Interviewer: What surface does this nanobody cover on its target, a sensory transduction histidine kinase from Methanosarcina?

The target sequence: MSSTPESAALANHNGKLAEEIVQALLPGLVYVGADLDAEYMGRPLEIKSCQMVCQASDRGQRPGRFWFRGDQDQALKEEDGYYALVVLDLGNACFFCLAEARELLKDFSGAMTVSWRTIARRVV

The starting nanobody: QVQLVESGGGLVQPGGSLRLSCAASGFTISDFLMIWVRQAPGKGPEWIAYIGSSESISRDDSTKGRFTISRDNAKNTLYLQMTSLKPEDTALYYCARNPIIISSREYRGPGTQVTVSS

This is the structural model for those sequences.
């Protein structure tokens, strides 16, 4: 995920904040096992977060992007799992959605990123 | 069977207030994440606010704190309090159970029309 101490610290902070937000929003969220894996309605749930805006060196500000792993996505789909997607702005949630893994992304391998605005256009 | 029925819309002058209600049956609203969404003519749907276990999230960029989501668990009813209404708030407002990216959007109501005009 991150490759520097400063980037890793920011990613850890945002991940912890996202977990707190999801727990406060989503009734019935539980953590199970030694790895503290999240579950919702008896199914695995993966929490993803991104910033509302990020800097792009050649284009100025851009919408933040969620980062997805193919192996994680496949595992969630096999278990009919969920993603909980949180967009953060200055420590506050400015967007949230819960998505069935089978519906969110087409199958892929490796890793991919998707801007939160692309996902938000599919809400509603 | 799950059902959501909105009410409280209508015609209101700019600067006015309305409280929308969403009566739920077939499930307990406090067991789910609940949301208000609006759709203005010629525009796509726009989420307004979510309410969950102990936190709510409001969309600040278009409502600027003028709209407040709440619920009454005893009545199994969700509310949207709207104040300082503007013509651009004119839209069909509806409530939904669970996030909308779940492909089945069947757990939403038919909506209540809000029209803000002089």

Designer: A largely hydrophobic patch around the target strand from Ala93 to Glu100, together with the helix ending near Leu25 and the C-terminal tail. Numbering is sequential along each chain, with no antibody scheme. Every structure and effect here is computed, and none is measured in a laboratory. Each step is compared with the template, the best design so far.

Interviewer: The first step changes the binder's Gly52 to Arg, Ser53 to Met and Ile102 to Leu. What happens?

Designer: The combination is predicted to diminish binding, so the start remains the template. There, Gly52 lies close to target Ala24 and Leu25, and Ser53 forms backbone hydrogen bonds with both. Arginine might crowd that spot, but the variant cannot be placed reliably.

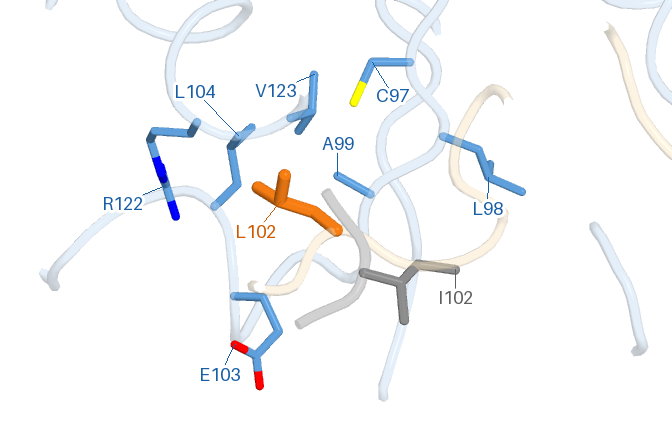
Ile102 to Leu near target Ala99, Glu103 and Leu104, with the old side chain gray, the new one orange and target residues blue. The close-ups each come from a single predicted structure, whose polar contacts are dashed; the text follows the consensus of the predictions, so the two can differ.

Interviewer: What about Tyr50 to Asp with Ile100 to Val?

Designer: That is expected to reduce affinity sharply. Tyr50 rests against target Phe96 and hydrogen-bonds to its backbone, while Ile100 grazes target Val124. The new binding geometry is uncertain, though a charge in place of a ring probably suits this greasy surface poorly.

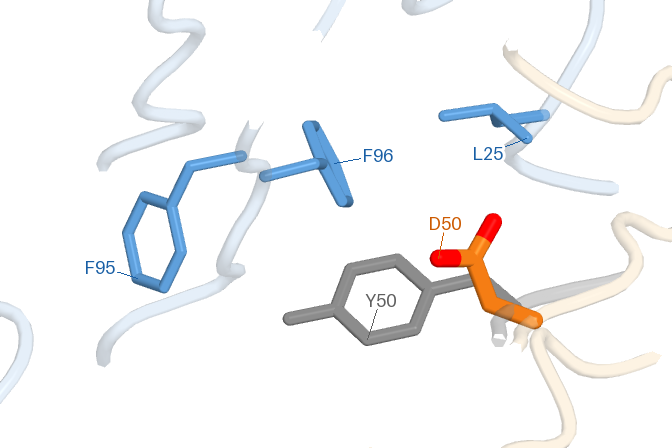
Tyr50 to Asp, overlaid on the template's pose, beside target Leu25, Phe95 and Phe96.

Interviewer: And Glu55 to Leu with Pro99 to Ile?

Designer: This pair is predicted to boost binding and gives the new template. Glu55 meets only target Ala24, whereas leucine also reaches Ile21 and Leu25, a plausible match for that nonpolar helix face. Ile99 turns a faint contact into packing with target Tyr82 and Leu98, and binder Ile100 gains a backbone hydrogen bond to Leu98. Either substitution could be responsible.

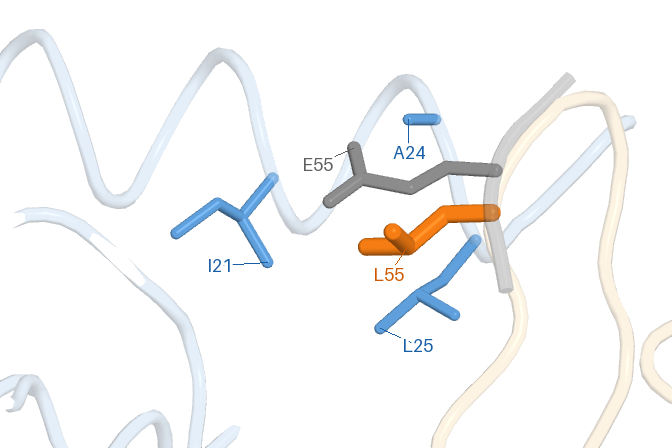
Glu55 to Leu beside target Ile21, Ala24 and Leu25.

Interviewer: Next come Phe32 to Tyr, Ile99 to Pro and Arg105 to Leu.

Designer: Together they are expected to enhance affinity, and all enter the template. Position 32 keeps its contact with target Met41. Arg105 only brushes target Glu100, while leucine lies against target Val124. Restoring proline gives up Ile99's packing, and Ile100 loses its backbone bond, but Ile100 and Ile102 now meet target Ala99 in place of Ile101. The CDR3 loop seems to resettle as a whole.

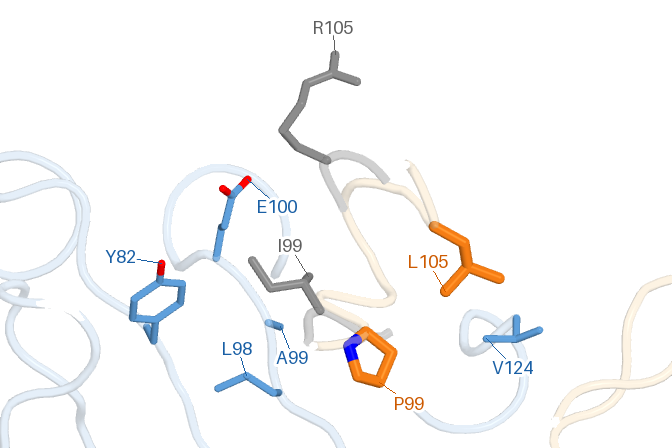
Ile99 to Pro and Arg105 to Leu with target Tyr82, Leu98, Glu100 and Val124.

Interviewer: How do Tyr50 to Val and Pro99 to Trp fare?

Designer: They are computed to be very unfavorable. Valine gives up tyrosine's packing and hydrogen bond with target Phe96, and binder Ser103 loses its bond to target Glu100. Trp99 reaches target Val124, apparently too little compensation.

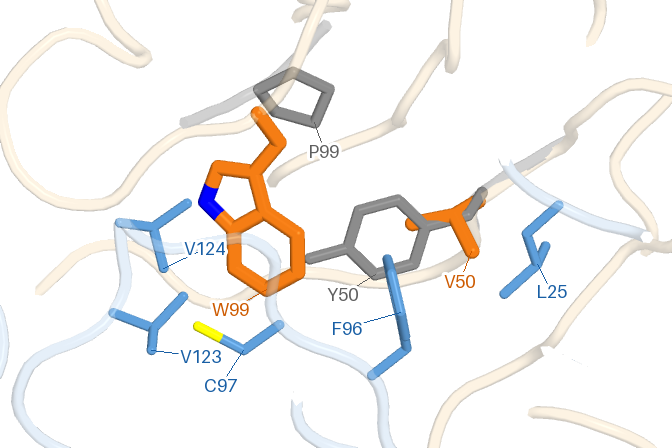
Tyr50 to Val and Pro99 to Trp with target Leu25, Phe96 and Val124.

Interviewer: Suppose we take Asp31 to Tyr, Pro99 to Gly and Ile102 to Gly.

Designer: That set is expected to hurt. Positions 31 and 99 make only glancing contacts either way. Ile102 nestles among target Ala99, Glu103, Leu104 and Arg122, and glycine surrenders that packing, although binder Ile101 picks up some. Two glycines may also loosen the loop.

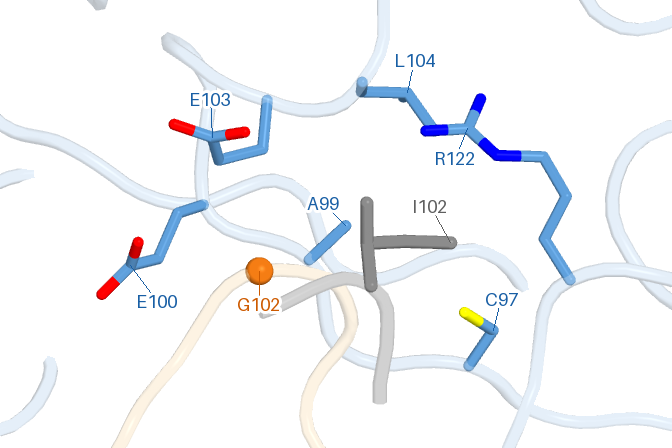
Ile102 to Gly among target Ala99, Glu103, Leu104 and Arg122.

Interviewer: What follows from Gly52 to Ser, Ile101 to Leu and Ile102 to Val?

Designer: They are predicted to be strongly deleterious. Ser52 gains a hydrogen bond to the backbone of target Ala24, but binder Ser53 and Ser54 lose theirs, suggesting that a side chain here disturbs CDR2. Leu101 finds additional contacts, while Val102 retains only target Glu103.

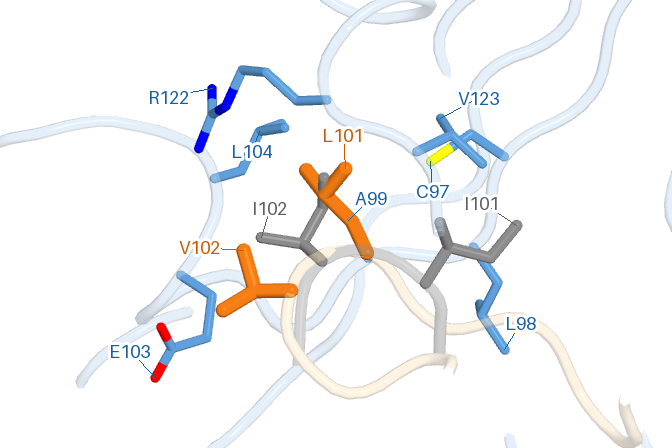
Ile101 to Leu and Ile102 to Val near target Ala99, Glu103 and Arg122.

Interviewer: And Leu33 to Trp with Leu55 to Ile?

Designer: These are expected to reduce affinity greatly. Leu33 fits against target Leu25, Leu26 and Phe96, and Leu55 against the adjoining helix. Tryptophan may be too bulky, but without a dependable structure for the variant, that is a guess.

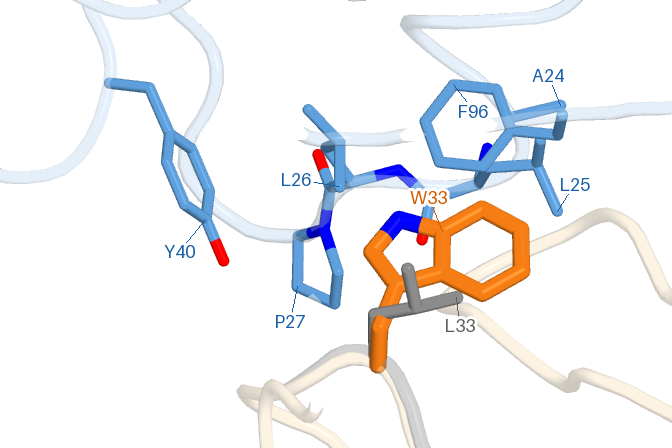
Leu33 to Trp, overlaid on the template's pose, near target Leu25, Leu26 and Phe96.

Interviewer: What of Leu55 to Val and Ile102 to Leu?

Designer: The pair is computed to be unfavorable. The shorter valine loses target Ile21 and the backbone bond to Ala24, while Leu102 loses target Ala99. Reach and shape seem to matter even among hydrophobic residues.

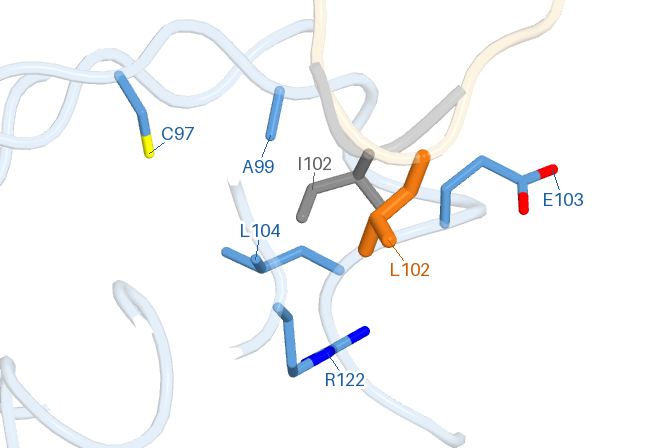
Ile102 to Leu beside target Ala99, Glu103, Leu104 and Arg122.

Interviewer: The next step pairs Asp31 to Trp with Asn98 to Leu.

Designer: It is predicted to diminish binding substantially. Position 31 still only skims target Pro27. Binder Asn98 hydrogen-bonds to target Tyr40, which a leucine side chain cannot do, and the replacement meets target Leu98 instead. Binder Ile100 also loses target Tyr82 and Ala99, so the polar link may help position CDR3.

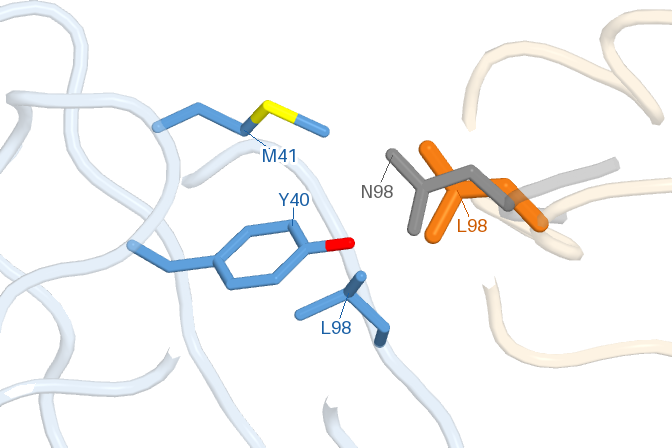
Asn98 to Leu with target Tyr40, Met41 and Leu98.

Interviewer: How about Tyr50 to Trp and Ile102 to Arg?

Designer: This step is predicted to be beneficial, and the variant becomes the template. Tryptophan keeps the packing and hydrogen bond at target Phe96 while its larger ring extends to Phe95. Arg102 trades much of isoleucine's packing for a salt bridge with target Glu100, which loses its bond to binder Ser103. Framework Pro45 and Trp47 gain contacts with target Val123 and Cys97, respectively. The credit cannot be divided between the substitutions.

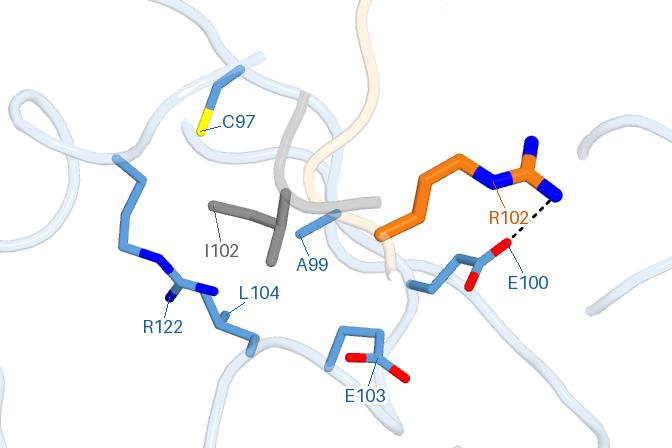
Ile102 to Arg near target Glu100, Glu103 and Arg122.

Interviewer: Then Asp31 to Tyr with Arg59 to His?

Designer: That is expected to hurt considerably. Histidine keeps arginine's contacts with target Phe95 and Trp116 and removes a like charge near target Arg117, while Tyr31 stays peripheral. Binder Ser53 loses a backbone bond to target Leu25, and binder Asp61 leaves target Met52, but the contacts do not readily explain so large an effect.

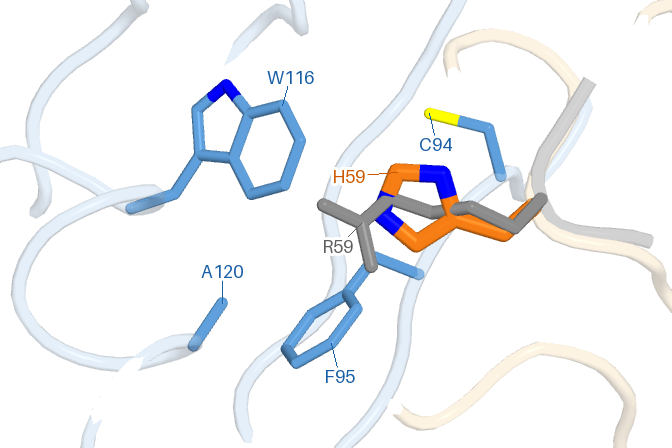
Arg59 to His beside target Phe95 and Trp116.

Interviewer: What do Trp50 to Tyr and Ile101 to Gly do?

Designer: They are computed to be highly unfavorable. Tyrosine touches target Phe96 but loses Phe95 and, here, the hydrogen bond. Gly101 preserves the backbone bond to target Leu98 yet has no side chain to lay against Ala99 and Arg122. The framework contacts just gained disappear too.

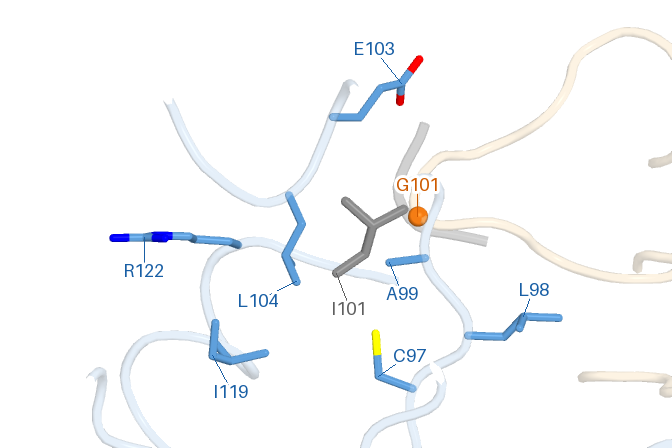
Ile101 to Gly near target Leu98, Ala99 and Arg122.

Interviewer: Consider Ser53 to Lys, Leu55 to Lys and Arg59 to Ser.

Designer: The trio is expected to reduce affinity. Lys53 touches target Pro27 and keeps the backbone bond to Leu25, but not to Ala24. Lys55 preserves leucine's contacts, though it brings a charge to a nonpolar patch. Ser59 falls short of target Phe95 and Trp116. Any of these could contribute.

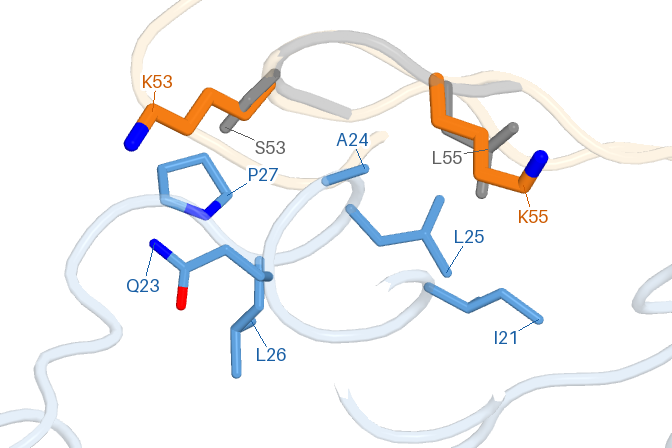
Leu55 to Lys and Ser53 to Lys along target Ile21, Ala24, Leu25 and Pro27.

Interviewer: And Gly52 to Tyr with Ile100 to Phe?

Designer: Those are predicted to be severely deleterious. In the template, Gly52 sits beside the target helix and Ile100 fits against target Tyr82, Leu98 and Ala99. Rings may overfill either space, although no trustworthy arrangement emerges to show it.

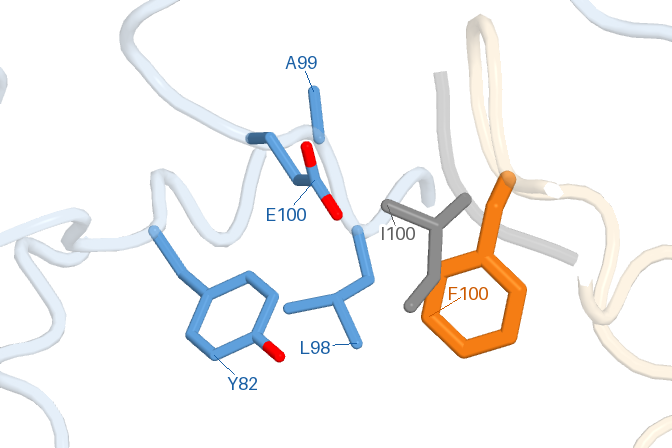
Ile100 to Phe with target Tyr82, Leu98 and Ala99.

Interviewer: What about Trp50 to Lys, Arg59 to Lys and Ile100 to Tyr?

Designer: They are predicted to diminish binding markedly. Lys50 hardly reaches target Phe96, Lys59 has no stable partner, and Tyr100 merely grazes target Leu98. The binder shifts position, plausibly because packing fails at several sites at once.

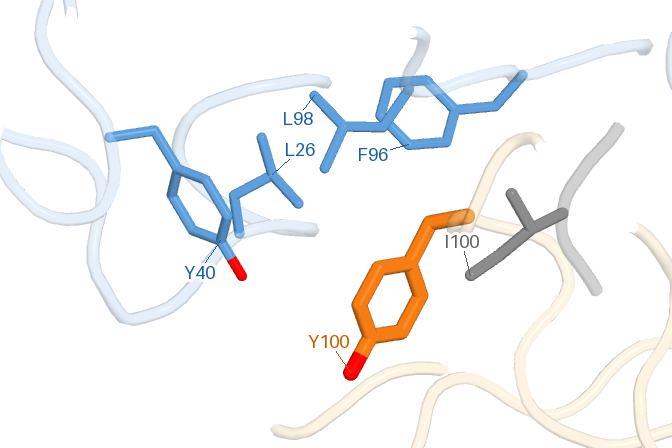
Ile100 to Tyr, with the old binder overlaid on the new pose, near target Tyr40, Phe96 and Leu98.

Interviewer: How does Ile101 to Leu with Arg102 to Leu compare?

Designer: It is expected to hurt a great deal. Leu101 keeps its backbone bond but exchanges target Ala99 and Arg122 for Val123. Leu102 packs more widely than arginine yet forfeits the salt bridge to target Glu100. Extra packing there apparently cannot offset the losses, which extend to binder Ser53, Arg59 and Asp61.

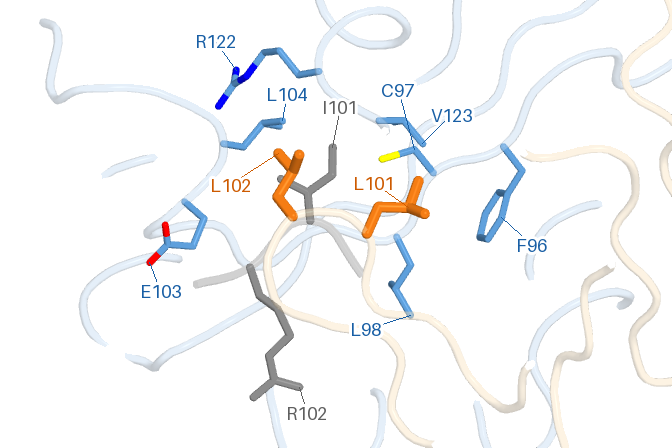
Ile101 to Leu and Arg102 to Leu among target Leu98, Glu103, Arg122 and Val123.

Interviewer: And Trp50 to Tyr with Ser54 to Gly?

Designer: This is computed to be strongly unfavorable. Both positions keep their hydrogen bonds, but tyrosine misses target Phe95, and the framework again loses target Val123 and Cys97. That suggests the larger ring helps seat the binder, though glycine's flexibility may also cost something.

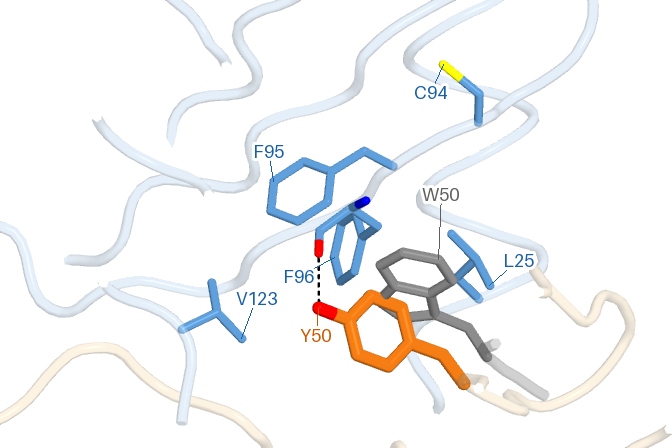
Trp50 to Tyr beside target Phe95, Phe96 and Val123.

Interviewer: Which design comes out best overall?

Designer: The template from the step combining Tyr50 to Trp and Ile102 to Arg. It also carries Phe32 to Tyr, Glu55 to Leu and Arg105 to Leu, with Pro99 restored. Together these are expected to enhance affinity greatly over the start, and the interface is modelled with confidence.

Its sequence: QVQLVESGGGLVQPGGSLRLSCAASGFTISDYLMIWVRQAPGKGPEWIAWIGSSLSISRDDSTKGRFTISRDNAKNTLYLQMTSLKPEDTALYYCARNPIIRSSLEYRGPGTQVTVSS

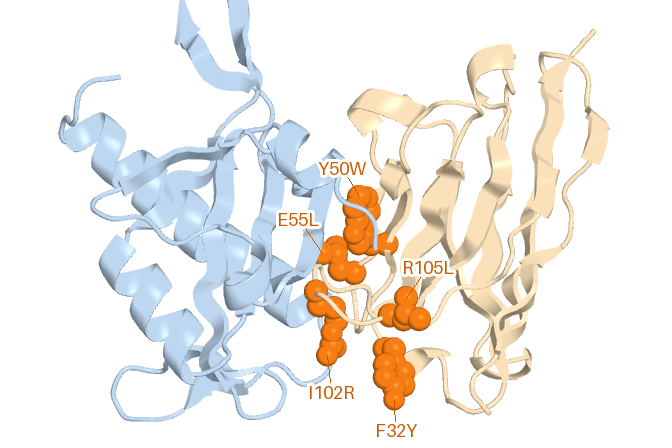
The whole final complex, with the target pale blue, the binder pale orange and side chains that differ from the start as orange spheres.

Interviewer: So what does this target want from a binder?

Designer: The predictions favor well-fitted hydrophobic side chains: tryptophan at binder position 50 against target Phe95 and Phe96, supported by framework Pro45 and Trp47, and leucines at 33 and 55 around target Leu25. In CDR3, they favor isoleucines at 100 and 101 beside target Leu98 and Ala99.

Polar links surround that core. CDR2's backbone bonds to target Ala24 and Leu25, binder Asn98 to target Tyr40, and binder Arg102 and Asp61 pair with target Glu100 and Arg117, respectively. Arginine at 59, lying along target Phe95 and Trp116, is also preferred.

The predictions argue against side chains at Gly52, small or charged residues at 50, aromatic rings at 33 or 100, and glycine or leucine at 101 and 102. Because the substitutions always come in groups, each of these preferences remains an inference.